Designing a minibinder against a probable carbonic anhydrase

The target is a probable carbonic anhydrase from Methanocaldococcus jannaschii.

Target sequence: MISKNVRIAKGAVIVGDVTIGDYSSVWYNAVIRGDVDKIIIGNYSNIQDCCVVHCSKGYPTIIGDYVSIGHGAVIHGCRIEDNVLVGMNATILNGAKIGENCIIGANALVTQNKEIPPNSLVLGVPGRVVRELTEEEIKSIKENALRYVKLSETLESYK

Starting binder sequence: GLEDYFSEEDLKEIEAFEKAFLKAVKEGRFEEAREIYFKFNIAMFLGKRKSEAQEDAFAKYMGKLLNKYPEIIKVFVPPQ

Modelled complex:
Amino acid sequence: MISKNVRIAKGAVIVGDVTIGDYSSVWYNAVIRGDVDKIIIGNYSNIQDCCVVHCSKGYPTIIGDYVSIGHGAVIHGCRIEDNVLVGMNATILNGAKIGENCIIGANALVTQNKEIPPNSLVLGVPGRVVRELTEEEIKSIKENALRYVKLSETLESYK
Amino acid sequence: GLEDYFSEEDLKEIEAFEKAFLKAVKEGRFEEAREIYFKFNIAMFLGKRKSEAQEDAFAKYMGKLLNKYPEIIKVFVPPQ
Repeated sequence: MISKNVRIAKGAVIVGDVTIGDYSSVWYNAVIRGDVDKIIIGNYSNIQDCCVVHCSKGYPTIIGDYVSIGHGAVIHGCRIEDNVLVGMNATILNGAKIGENCIIGANALVTQNKEIPPNSLVLGVPGRVVRELTEEEIKSIKENALRYVKLSETLESYK
Repeated sequence: GLEDYFSEEDLKEIEAFEKAFLKAVKEGRFEEAREIYFKFNIAMFLGKRKSEAQEDAFAKYMGKLLNKYPEIIKVFVPPQ
């Protein structure tokens, strides 16, 4: 279920039905708990320090490729498409869908069942699309994810 | 504009937010700017229940502000 080239920092807790793809990383004190439904994380994605990734029955958490989940974010029972940056301390609730190439601003709240179109910048509580991303901003999301792949090479092997 | 959606009292609060927020952004105080934004956002949109149309109007205004002052992105997407 977890690819052998995934780097997992000390203090991270991964339990239950969890799939993590190639070159993804899970950072210090993050908790990924697939105990009531499944959690799927794609390739080249990062779950940063102190994040919570959980689900509800009927609301699996599905995270795509090149996704960065910022420090302290809560990702709960939602779908996040490819090339998304979720800002630190953001919260994404059951049934939300984040389209590809989005940035969710720090501390934003994406409420239940909210559908965010691709290429969006989302800010605030409650989270609202404030504008489309520029092409440069969209490219920067993947660049950030790849930067975290390189950074994770410095993590100690927990196994 | 915003005057089509917000009372005079709310418009004064938005103006005060903008002045304080942009000052912090221009001076590179991005964590302070974030605090200013969220204190205002919570007070205006959670404390004084607003319609979806008012929320969308303010979101569009924030988008225009971000276009005019690109460094605002550092408030919401700090270096990781």

All structures and changes in binding described here come from computation, not from measurement.

Trial 1. Once N67Q is made, the binder is predicted to grip the target more loosely than the parent sequence, here the starting design. Asn67, in binder helix 3, hydrogen bonds to target Arg131. Glutamine offers the same amide one methylene farther out, yet finds no lasting partner, and binder Phe38 and Ala59 also lose packing. The extra length may carry the amide out of position. Asn67 stays.

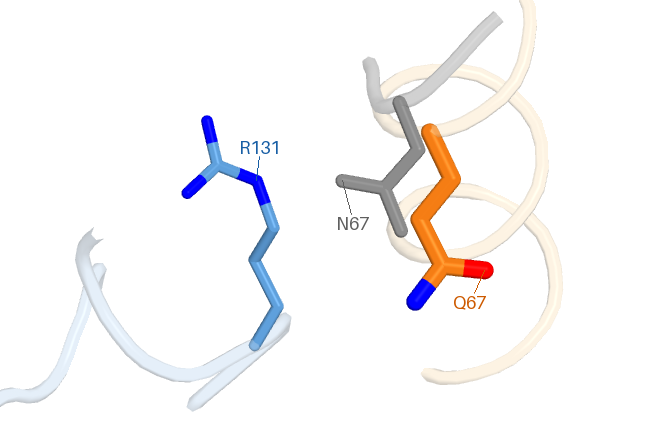
N67Q beside target Arg131, with the old side chain in gray, the new one in orange and the target in blue. Here and below, any dashes link polar atoms that lie close in one sampled model; some don't hold up in repeat predictions, and the text doesn't count them.

Trial 2. For the F76L variant, the computed verdict is detrimental. Phe76, in binder helix 4, forms a backbone-to-backbone hydrogen bond with target Ala106 and rests against target Leu123. Leucine keeps both interactions, and the binder's tail gains contacts, but Tyr37 and Phe38 in helix 2 lose some of theirs. Possibly the smaller side chain seats the whole binder differently. Phe76 is retained.

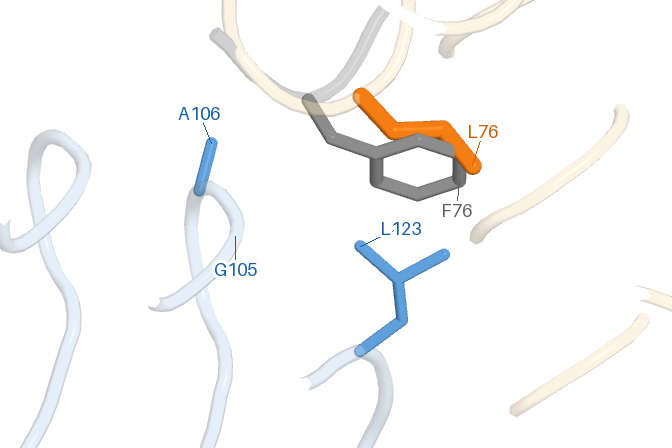
F76L with target Gly105, Ala106 and Leu123.

Trial 3. Per the model, N67D probably lowers affinity for the target. Aspartate is about the size of asparagine and turns the hydrogen bond with target Arg131 into a salt bridge. Binder Leu66 also meets that arginine, but binder Phe38 loses its packing against target Asn107, Gly124 and Val125. An attractive charge pair may thus be outweighed by losses elsewhere. The mutation is dropped.

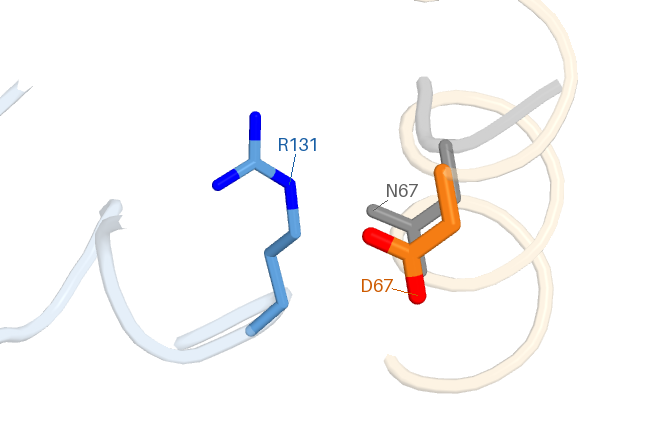
N67D next to target Arg131.

Trial 4. E55D, compared with the parent sequence, is predicted to preserve affinity. At this helix 3 position, either acid lies against target Arg128 and forms a salt bridge with it, so the shorter reach appears sufficient. Elsewhere, binder Phe45 and Leu66 gain packing, Phe38 and Leu46 lose some, and Asp56 gives up its own bridge to the target arginine. These shifts may roughly cancel, and Glu55 remains.

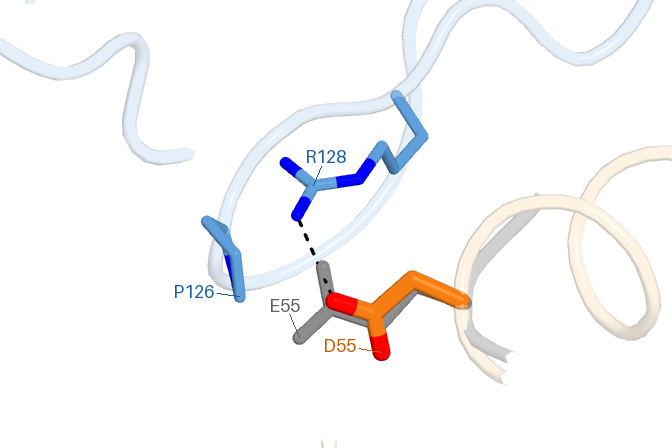
E55D with target Pro126 and Arg128.

Trial 5. Engineered into the parent sequence, the Y37F mutation slightly tightens predicted binding. Both rings, projecting from binder helix 2, lie against target Gly124. Glycine has no side chain, which leaves its backbone accessible to a flat aromatic group. The contacts are unchanged and do not explain the gain, although removing the hydroxyl could lower the cost of shedding water. Y37F is carried forward into the parent sequence.

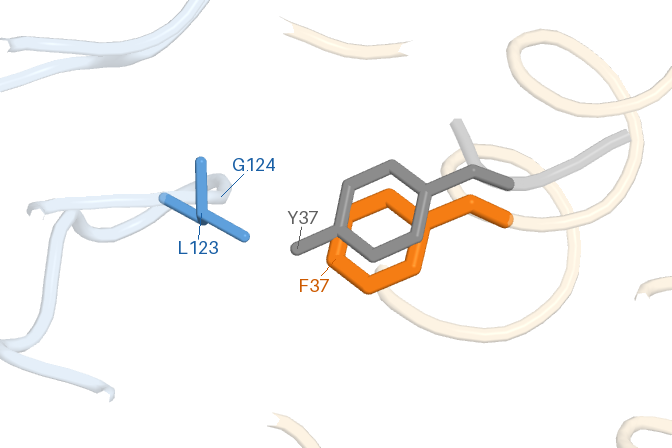
Y37F with target Leu123 and Gly124.

Trial 6. The reading of the prediction for G63R is a probable loss in affinity. Gly63, in binder helix 3, only grazes target Val130 and Arg131. Arginine packs against both and hydrogen bonds to the Val130 backbone, but binder Ala59 and Met62 lose their hold on that valine. The bulky newcomer may displace useful packing, and it also brings positive charge near a target arginine. Gly63 is kept.

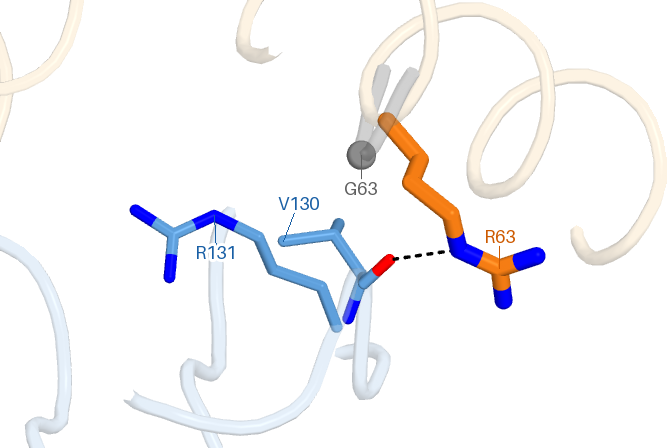
G63R beside target Val130 and Arg131.

Trial 7. With F37Q in place, the binder is expected to hold the target far more loosely than the parent sequence does. Binder Phe37 covers target Gly124, whereas the glutamine variant cannot be placed reliably on the target, so its contacts are unknown. Since tyrosine and phenylalanine both serve here, a flexible polar amide is presumably a poor substitute for a broad ring. Phe37 stays.

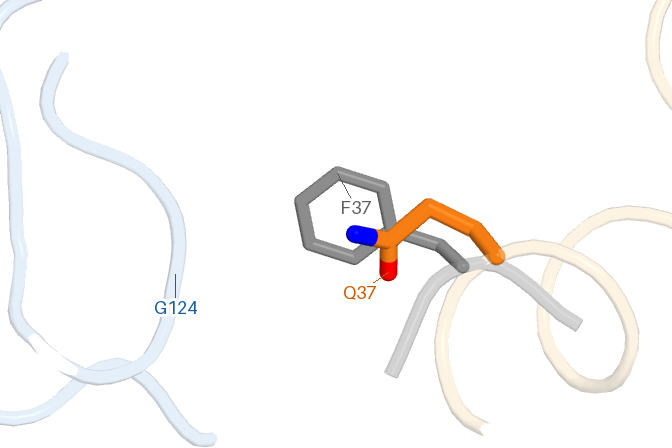
F37Q with target Gly124.

Trial 8. The A59G variant is computed to be detrimental. The methyl group of Ala59, in binder helix 3, sits against target Val130, while glycine scarcely reaches target Val129 and Val130. New salt bridges from binder Glu52 to target Lys114 and Arg128 do not compensate. Glycine removes a small hydrophobic contact and tends to destabilize helices, and either effect could contribute. Ala59 is retained.

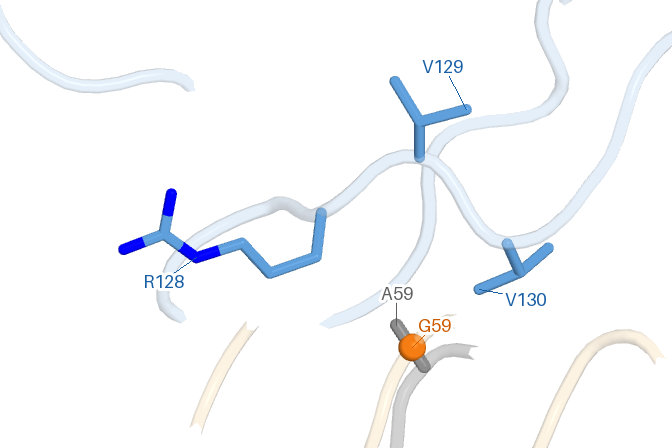
A59G with target Arg128, Val129 and Val130.

Trial 9. According to the model, A59S probably lowers affinity. Serine still touches target Val130, so simply reaching that residue is not enough. Its hydroxyl may be poorly suited to the valine's nonpolar surface, and serine favors helices less than alanine does. Binder Gln80 also trades a hydrogen bond with target Gln48 for one with target Arg147. The parent sequence is unchanged.

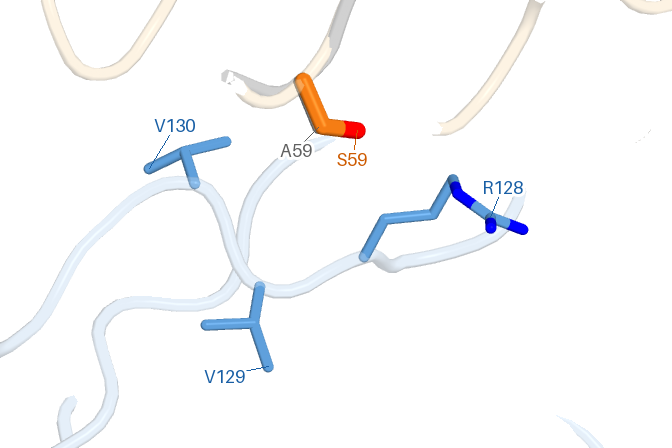
A59S with target Arg128, Val129 and Val130.

Trial 10. Relative to the parent sequence, F38Y is predicted to leave affinity about the same. Phe38, in binder helix 2, contacts target Asn107, Gly124 and Val125. Tyrosine keeps these and adds hydrogen bonds to the backbone of target Ala106 and Ala108, while binder Ala59 and Met62 come away from target Val130. That loss may offset the new bonds, which must also replace bonds to water. F38Y is not adopted.

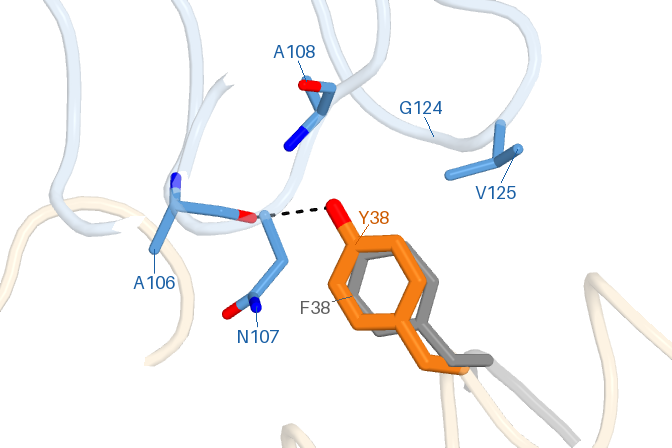
F38Y among target Ala106, Asn107, Ala108, Gly124 and Val125.

Trial 11. Introduced into the parent sequence, F38R slightly tightens modelled binding. Arginine gives up the ring's packing against target Asn107, Gly124 and Val125 and merely brushes Asn107. Elsewhere, binder Gln80 gains a backbone hydrogen bond to target Arg147. The local contacts do not account for the improvement, but they suggest that this ring is dispensable, unlike its neighbor at position 37. F38R joins the parent sequence.

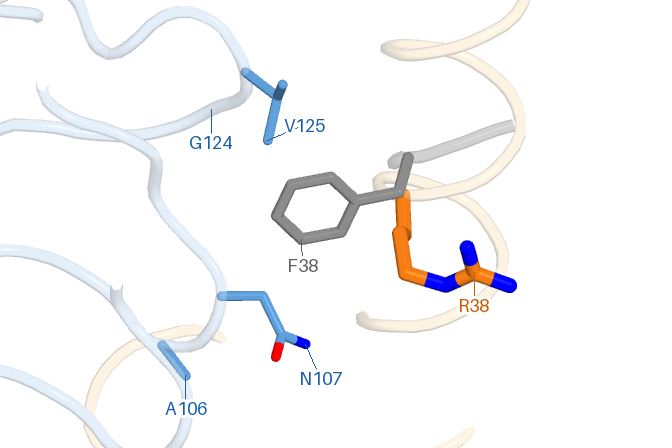
F38R with target Ala106, Asn107, Gly124 and Val125.

Trial 12. For N41I, the prediction reads as a probable large loss in affinity. Asn41, in binder helix 2, lies against target Gly124 and hydrogen bonds to the backbone of target Val125. Isoleucine touches Val125, but its side chain cannot make that bond, and binder Gln80 loses its bond to target Arg147. The likely lesson is that even a hydrophobic target residue has a backbone needing polar partners. Asn41 stays.

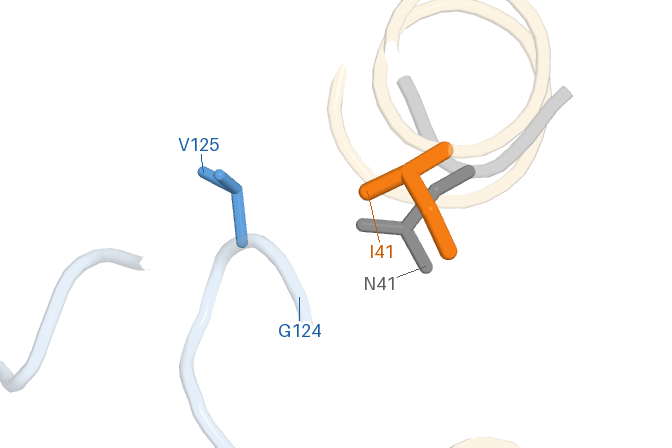
N41I beside target Gly124 and Val125.

Trial 13. Once L46P and E52D are made together, the binder is predicted to grip the target more tightly than the parent sequence does. In binder helix 2, Pro46 rests on target Val125 as leucine did. In helix 3, Asp52 keeps glutamate's salt bridge to target Arg128. The unchanged partners leave the gain unexplained. A rigid proline or a shorter acid might reduce the flexibility lost on binding, but neither mutation is tested alone, so neither can take the credit. Both are carried forward.

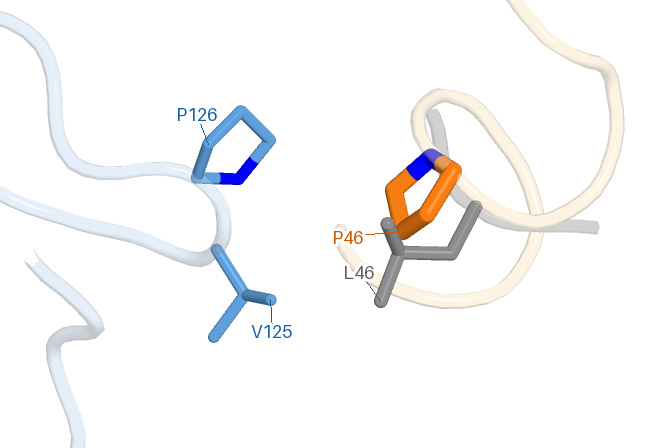
L46P with target Val125 and Pro126.

Trial 14. The computed verdict on A59P is strongly detrimental. Where alanine meets target Val130, proline meets target Arg128. Binder Asn41 and Pro46 lose their packing on the target's Gly124 to Val125 stretch, and binder Arg49 approaches the like-charged target Arg128. Proline lacks the backbone amide hydrogen that a helix interior needs, so it may distort helix 3 and shift the interface. Ala59 is kept.

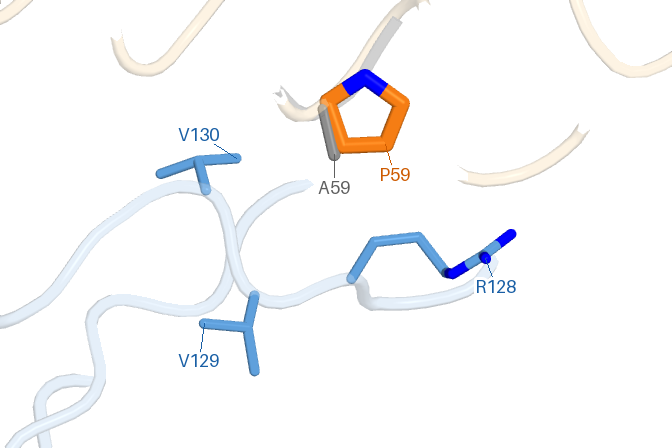
A59P with target Arg128, Val129 and Val130.

Trial 15. Per the model, P78I probably does not alter affinity. In the binder's terminal loop, proline and isoleucine both lie against target Met88, whose flexible nonpolar side chain can plausibly accommodate either shape. Among other shifts, binder Gln80 gains contact with that methionine, while binder Val77 leaves target Leu85. With no clear advantage to the mutation, Pro78 remains.

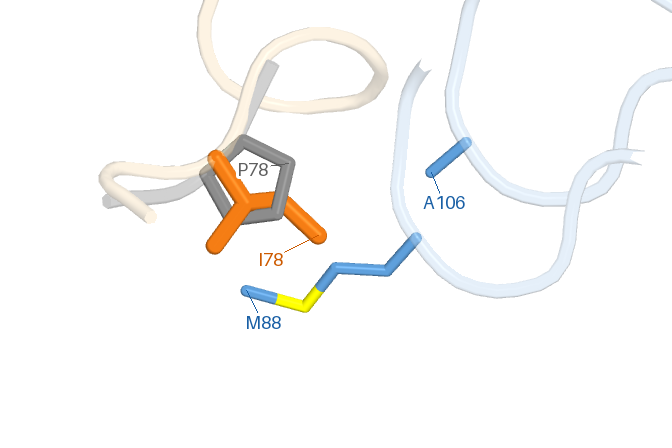
P78I with target Met88 and Ala106.

Trial 16. F76Y, compared with the parent sequence, is predicted to reduce affinity. Tyrosine preserves the backbone hydrogen bond to target Ala106 and the packing against target Leu123. Farther away, binder Asn41 loses packing with target Val125, and binder Gln80 gains it with target Arg147. The contacts offer no clear cause, though the added hydroxyl may be costly in a nonpolar site. Phe76 stays.

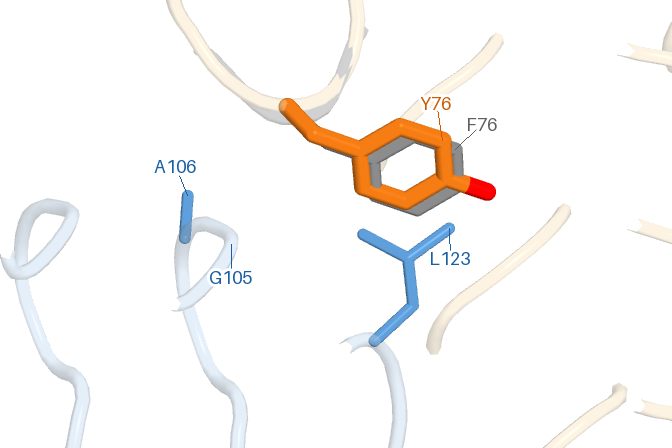
F76Y with target Gly105, Ala106 and Leu123.

The best design overall comes from trial 13 and carries Y37F, F38R, L46P and E52D. It is predicted to bind far better than the starting design, and its interface is modelled with confidence.

Final binder sequence: GLEDYFSEEDLKEIEAFEKAFLKAVKEGRFEEAREIFRKFNIAMFPGKRKSDAQEDAFAKYMGKLLNKYPEIIKVFVPPQ

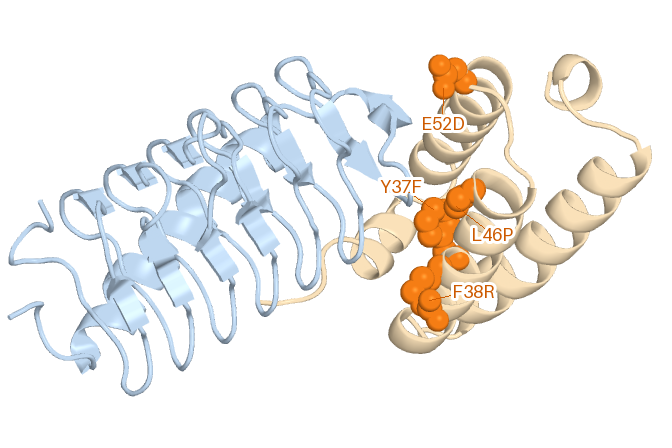
The whole final complex, with the target in pale blue, the binder in pale orange and side chains that differ from the start as orange spheres.

What does this target want from a binder? At the target loop containing Gly124 and Val125, the predictions favor an aromatic ring at binder position 37, with phenylalanine slightly ahead of tyrosine, and a hydrogen-bonding asparagine at 41. Position 38 needs no ring and does slightly better as arginine. Pro46 also meets this loop and is favored in combination with Asp52.

Along the target strand bearing Arg128 and Val130, the favored design surrounds the arginine with acids at binder positions 52, 55 and 56, and sets Ala59 and Met62 against the valine. Either acid serves at 55, but alanine is preferred at 59 over glycine, serine and proline. Asparagine outperforms glutamine and aspartate at 67, although its bond to target Arg131 does not appear in the final model.

Toward the binder's end, nonpolar Ile73, Phe76, Val77 and Pro78 cover target Leu121, Leu123, Leu85 and Met88, respectively, while binder Gln80 hydrogen bonds to target Gln48 and Tyr148. Position 76 prefers phenylalanine to leucine or tyrosine, whereas 78 accepts isoleucine. The predictions argue against arginine at 63 and, most strongly, against glutamine at 37, isoleucine at 41 and proline at 59.